The target was a DUF3846 domain-containing protein from Streptomyces.

Target sequence: MPSTKAVEPFALVIQTDGWFELADWSPPTTAAAALSCDLAHPVTITRNITLWVDQEALVHSLPVNVPATRILRTLGAARAPYFGPVLFTGRTDHLAACGADGLTQNQALALIEQYLTRTAITIPQQRQRTR

Starting minibinder: PYPKKMIAYAKIKASNLKFIRVLKRKLKKFAEEHAELIIHETKEEIIFDVYVSSLSNAKRVVEIAIDALEETRDPNVLYKQRFKVEILN

A model of the two together, with the target as the first chain:
Amino acid sequence: MPSTKAVEPFALVIQTDGWFELADWSPPTTAAAALSCDLAHPVTITRNITLWVDQEALVHSLPVNVPATRILRTLGAARAPYFGPVLFTGRTDHLAACGADGLTQNQALALIEQYLTRTAITIPQQRQRTR
Amino acid sequence: PYPKKMIAYAKIKASNLKFIRVLKRKLKKFAEEHAELIIHETKEEIIFDVYVSSLSNAKRVVEIAIDALEETRDPNVLYKQRFKVEILN
């Protein structure tokens, strides 16, 4: 394989306002840097997907991440709200250069597809609330 | 309740010139048959609005953005690329 091709080159940040940020997941990147926070905490979501959260989000009064909370509920995560930006990576791995595997292109696309189809960010569905 | 010709759009903000050049080329090609593309310049960035008539094509816009990012990313420079996909109509 060509030497610079990363199989898992990405991490995916979901901001509280619904913007996605596709982060370069390679050294010296850390989860805290990707979230622009001091301390990130991993939460296993599936066998191959790890969620990272700002451990101090509530201390800093960060808002609920409605888009991420809805995606995570669909993925079977705890029904509690998640605060501040969130990051998706692959499995945590103490030997990995960034502390976790990155996401493949397909994994990143699958997360985004879940957002498109299951989070109900649909302008026609918004109309139902005014009836 | 829908689905007219355009049911979604993807908005991609880009400020890296190399990424902008590659993304523009790929999106213009895609838009020839599958989308409407509107490009806006602001002081800080270029914004690509890509209107599509299916969720499958919305996913393909994201694929194009990721491909362009991978083609143009600099392994010595950490960066993020921002995008948003919204359902319309």
């Amino acid at each position: 394989m060509p030497s610079t091709k990363a199989v898992e080159p990405f991490a995916l940040v979901i901001q509280t306002d619904g913007w996605f940020e596709l982060a370069d997941w390679s050294p010296p990147t850390t989860a805290a840097a990707a979230l622009s926070c001091d301390l990130a905490h991993p939460v296993t979501i599936t066998r191959n997907i790890t969620l990272w959260v700002d451990q101090e989000a509530l201390v800093h009064s960060l808002p609920v991440n409605v888009p991420a909370t809805r995606i995570l509920r669909t993925l079977g995560a705890a029904r509690a709200p998640y605060f501040g930006p969130v990051l998706f990576t692959g499995r945590t791995d103490h030997l990995a250069a960034c502390g976790a595997d990155g996401l493949t292109q397909n994994q990143a696309l699958a997360l985004i597809e879940q957002y498109l189809t299951r989070t109900a960010i649909t302008i026609p569905q918004q109309r139902q609330r005014t009836r | 309740p829908y689905p007219k010709k355009m049911i979604a759009y993807a908005k991609i903000k880009a400020s890296n010139l190399k990424f902008i050049r590659v993304l523009k080329r790929k999106l213009k090609k895609f838009a020839e048959e599958h989308a409407e593309l509107i490009i806006h310049e602001t002081k800080e960035e270029i914004i690509f609005d890509v209107y599509v008539s299916s969720l499958s094509n919305a996913k393909r816009v994201v694929e194009i953005a990721i491909d362009a990012l991978e083609e143009t990313r600099d392994p010595n420079v950490l960066y993020k690329q921002r995008f948003k996909v919204e359902i319309l109509n």

All structures and effects below were computed predictions, and none was confirmed by experiment.

The first step was R73E, in a binder loop, and honestly, the mutant looked like a step backward in the prediction. R73 had formed a salt bridge with target D24, whereas the glutamate variant could not be placed reliably on the target. Putting one acid beside another probably turned attraction into repulsion. The starting design remained the running best.

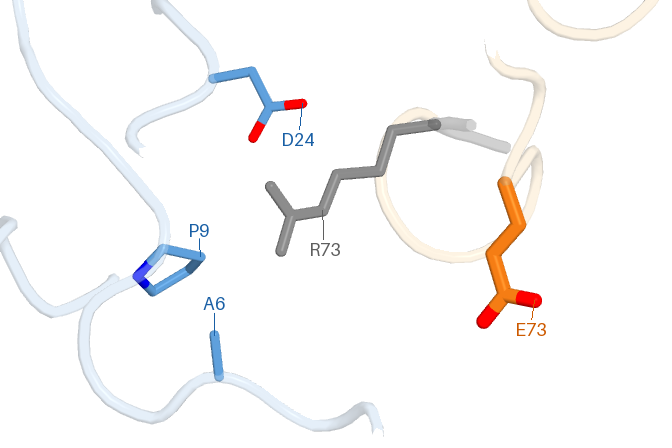
R73E laid onto the earlier pose near target A6, P9 and D24, with the old side chain in gray, the new one in orange and target residues in blue. Dashes in these pictures mark polar contacts in a single prediction; only those that persist from model to model count as bonds in the text.

Binding-wise, the Y79W variant was predicted to be greatly improved. In binder strand 4, Y79 had offered a backbone-to-backbone hydrogen bond with target D24. Tryptophan kept it, added further hydrogen bonding to D24, and packed against target F10, L22, A23 and D24. The larger ring probably covered a hydrophobic patch that tyrosine had left open. Y79W was carried forward into the running best.

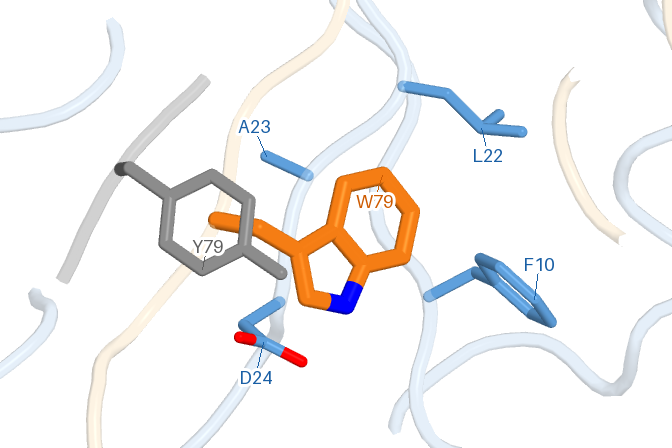
Y79W with target F10, L22, A23 and D24.

F83V, further along strand 4, likely made the binder far looser than the running best, according to the model. F83 had rested against target F20 and L22 while pairing its backbone with F20. Valine lost that packing, its backbone bonded to target L22 instead, and the pose shifted. The aromatic ring seemed to help hold the strand in register.

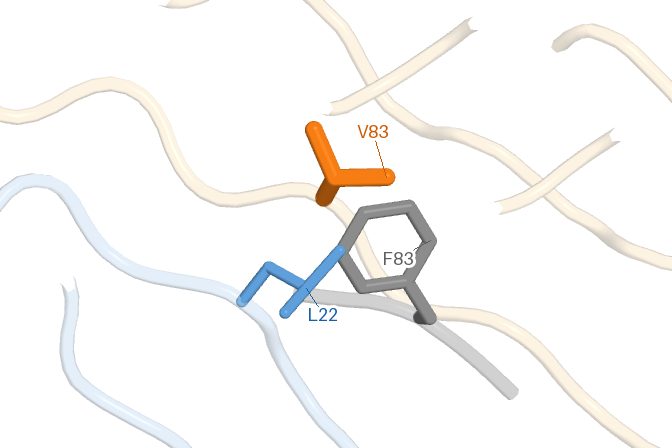
F83V with target L22, the old binder laid onto the new pose.

Under I87M, modelled binding to the target was preserved. I87, near the end of strand 4, had packed against target T119 and A120, while methionine only grazed target L116. The packing at this end apparently mattered little, and the running best kept isoleucine.

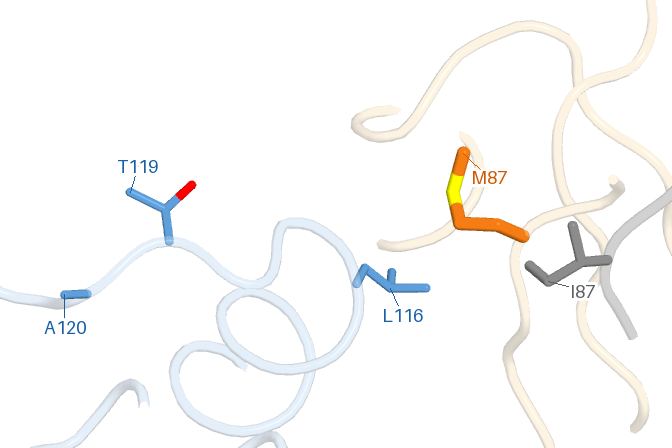
I87M with target L116, T119 and A120.

For W79R, predicted affinity was severely compromised. Arginine only brushed target L22 and A23, giving up the tryptophan's packing and its hydrogen bonds to target D24. Even with that acid nearby, a flexible, charged chain appeared to be a poor replacement for a broad ring over target F10 and L22. W79 stayed.

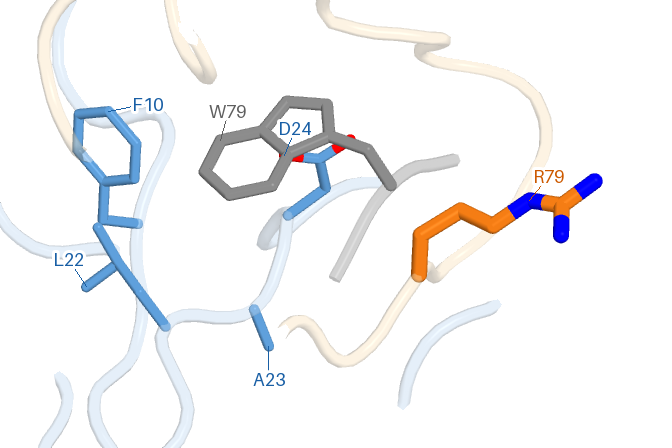
W79R with target F10, L22, A23 and D24.

Introducing Q81S into strand 4 sharply lowered the binder's computed affinity. Serine retained the backbone hydrogen bond to target L22, so the local contact did not explain the drop. Elsewhere, binder L55, K59 and V62 lost packing against target L116, L109 and F20, respectively, while binder I66 gained it against L109. This suggested a small resettling of the interface.

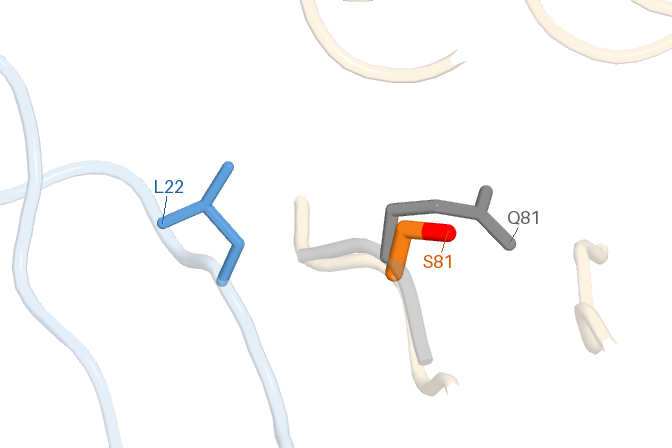
Q81S with target L22.

The Q81Y mutant honestly looked like a long step backward in the model. Its backbone bond to target L22 also survived, and binder K59 and V62 again came away from target L109 and F20. With both a smaller and a bulkier residue faring badly, glutamine may have offered a particular fit of size and polarity, although its contacts did not show one. Q81 was retained.

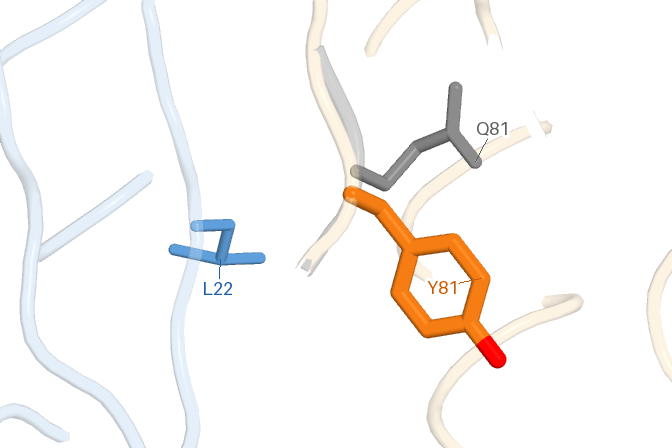
Q81Y with target L22.

In terms of binding, the E33K variant was predicted to be unchanged. Neither side chain at this position in binder helix 1 made a lasting contact with the target, which probably explained why reversing the charge mattered so little. The substitution was not kept.

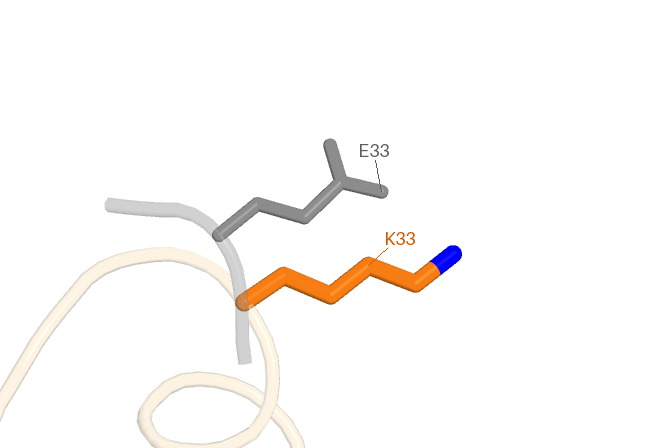
E33K, with no target residue close enough to be drawn.

K84R was expected to leave the binder neither tighter nor looser than the running best. In strand 4, arginine reproduced the lysine's hydrogen bond to the backbone of target D17 and its packing against target G18 and W19. Either long, basic side chain seemed to serve, and lysine stayed.

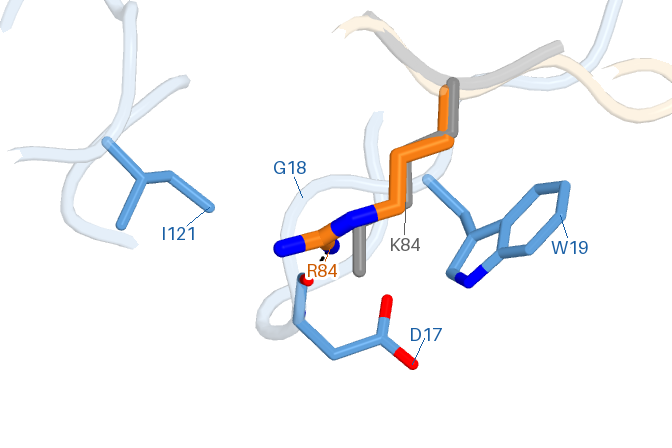
K84R with target D17, G18, W19 and I121.

With L78Y, computed binding to the target was maintained. This loop residue, just before strand 4, lay against target D24 as either leucine or tyrosine. The ring found no additional partner and was not carried forward.

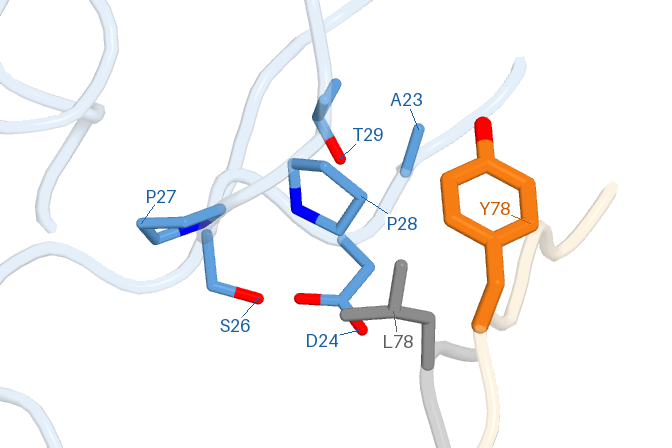
L78Y with target A23, D24 and S26 through T29.

For K11W, in binder strand 1, modelled affinity was badly compromised. Both side chains packed against target W19, so that contact alone did not account for the result. As with Q81S, binder L55, K59 and V62 lost packing against target L116, L109 and F20. The rigid ring may have disturbed the seating of the binder, and lysine was retained.

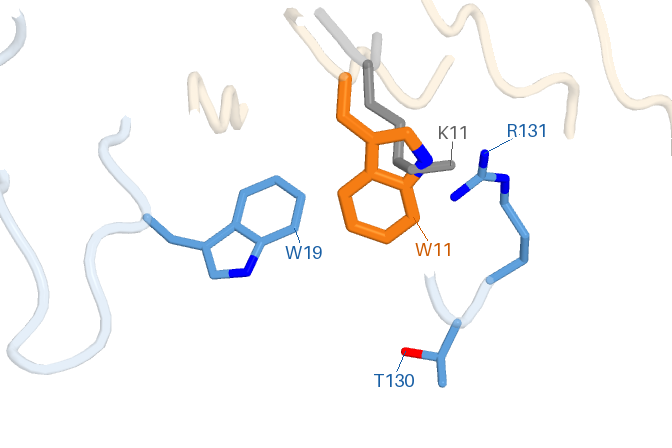
K11W with target W19, T130 and R131.

Introducing N89Q at the binder's C-terminus kept its predicted affinity about level. Asparagine had skimmed target P124, and glutamine made similarly faint contact with target I123 and Q125. A longer amide seemed to add nothing at this loose end, and the running best stood.

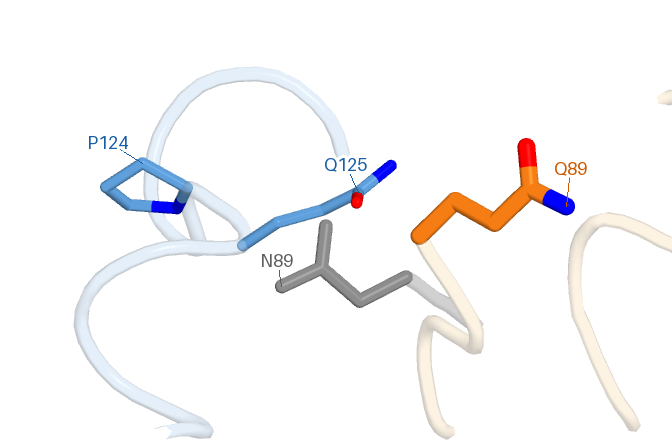
N89Q with target P124 and Q125.

The V77N mutant, frankly, looked like a setback in the prediction. Both residues, in the loop before strand 4, hardly reached target D24, leaving no clear local explanation. Contacts were rearranged elsewhere, with binder K59 trading target L109 for L116. Valine may have helped shape the loop, and it was kept.

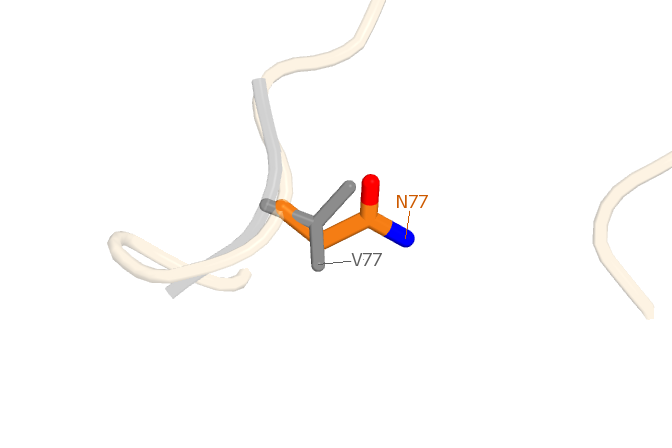
V77N, with no target residue near enough to be shown.

Binding-wise, the A58M variant was computed to be about the same. Alanine and methionine, in binder helix 2, each only grazed target L116. New contacts appeared elsewhere, including a salt bridge from binder R82 to target D17, but binder V62 lost its packing against target F20. With no net gain, A58 stayed.

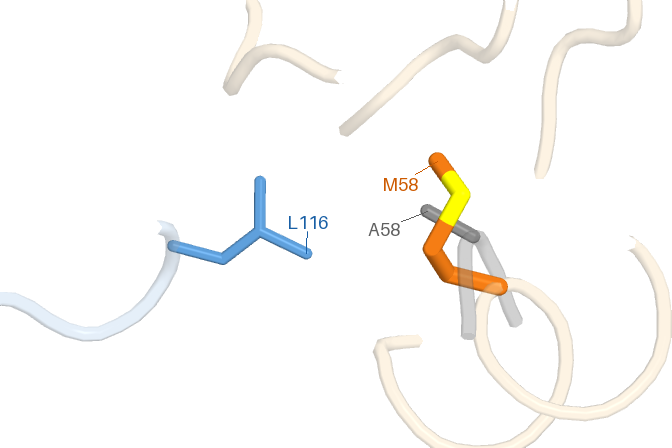
A58M with target L116.

L69R, also in helix 2, was predicted to make the binder tighter than the running best. In that design, L69 had no steady contact with the target. Arginine packed against target F10 and formed a salt bridge with target D24, although binder W79 stopped packing against that aspartate. A long hydrocarbon stem with a positive tip plausibly suited a site with an aromatic ring beside an acid. L69R joined Y79W in the running best.

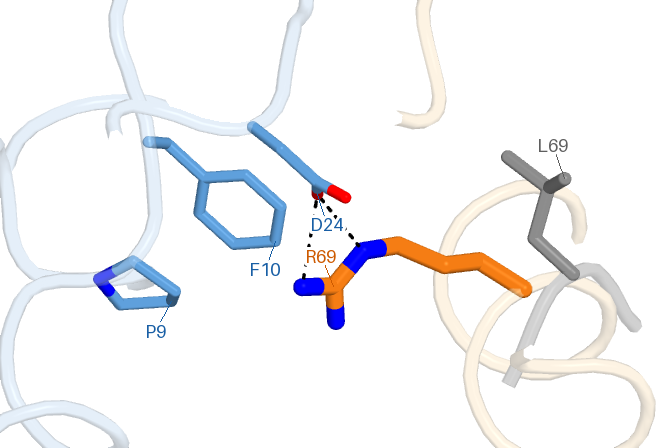
L69R with target P9, F10 and D24.

Under K4Y, modelled binding to the target was improved. K4, in strand 1, had made no lasting contact, and tyrosine only brushed target A120. Further along the strand, however, binder M6 gained packing against target F20 and L116, and binder I7 met target W19 as binder K11 and K13 left it. The benefit was therefore probably indirect, arising from a repositioned strand that presented hydrophobic side chains. The running best became K4Y+L69R+Y79W.

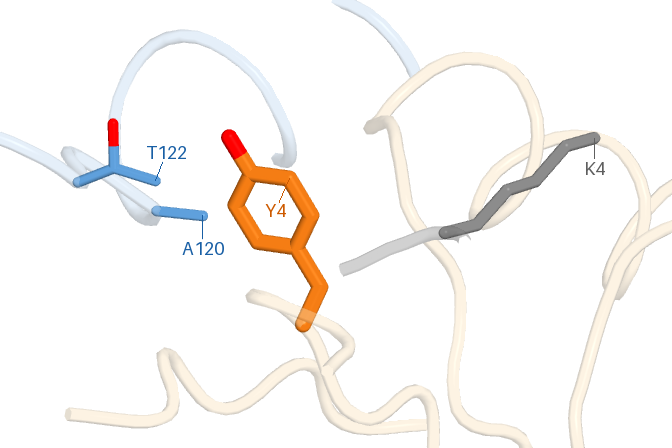
K4Y with target A120 and T122, the old binder laid onto the new pose.

For I87Y, expected affinity was essentially unaltered. Tyrosine kept the isoleucine's packing against target A120 and also reached target P124. Together with I87M, this suggested a tolerant position where neither more nor less packing made much difference. The substitution was not adopted.

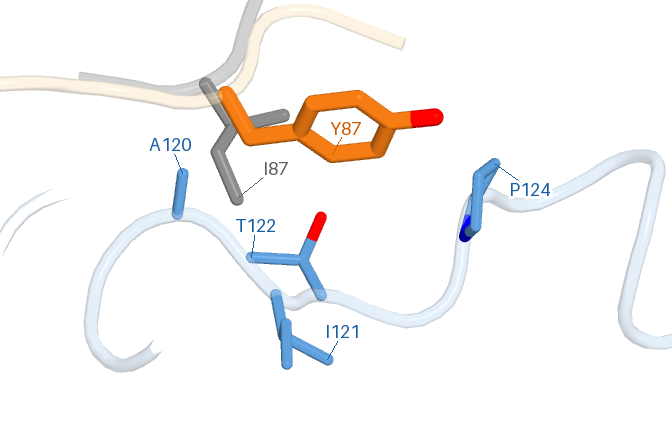
I87Y with target A120, I121, T122 and P124.

Introducing L78R into the binder left its predicted affinity about where it was. In the running best, leucine only skirted target D24 and the loop from S26 to T29, while arginine hydrogen-bonded to target T29. That bond may have gained little over bonding to water, and leucine was kept.

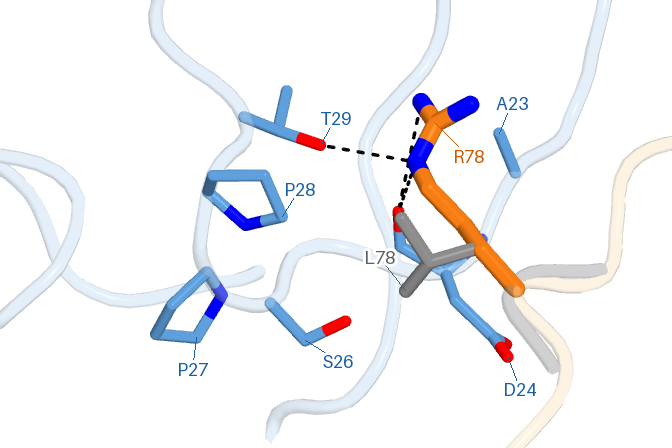
L78R with target A23, D24 and S26 through T29.

The best design overall was K4Y+L69R+Y79W, which ranked far above the start and had a confidently predicted interface.

Final sequence: PYPYKMIAYAKIKASNLKFIRVLKRKLKKFAEEHAELIIHETKEEIIFDVYVSSLSNAKRVVEIAIDAREETRDPNVLWKQRFKVEILN

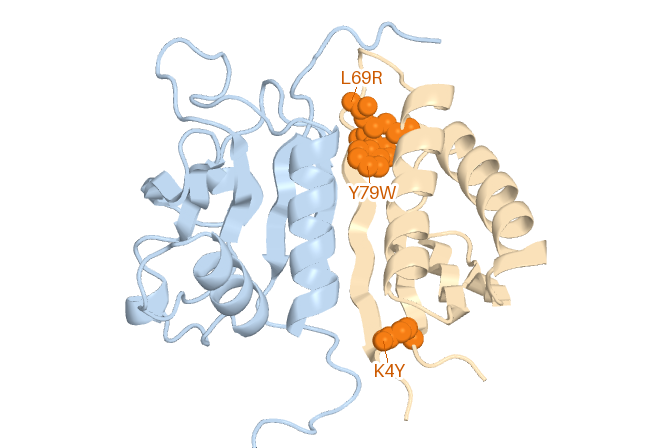
The whole final complex, with the target in pale blue, the binder in pale orange and the side chains of K4Y+L69R+Y79W as orange spheres.

The predictions favored a binder whose strand 4 paired with the target backbone, joining binder positions 79, 81 and 83 to target D24, L22 and F20. Along that strand they preferred tryptophan at 79 to cover target F10, L22 and A23, glutamine at 81, and phenylalanine at 83 against target F20. Either lysine or arginine served at 84.

In helix 2, arginine at 69 was favored beside target F10 and D24. Hydrophobic binder residues L55, V62 and I66 lay along the target helix, and binder K59 and K80 formed salt bridges with target E113 and E21, though none of these was varied. Tyrosine at binder position 4 was preferred, apparently for bringing M6 and I7 against the target's hydrophobic surface.

The predictions argued against an acid at binder position 73 near target D24, arginine at 79, valine at 83, serine or tyrosine at 81, tryptophan at 11 and asparagine at 77. They were largely indifferent to the substitutions tried at 33, 58, 78, 87 and 89.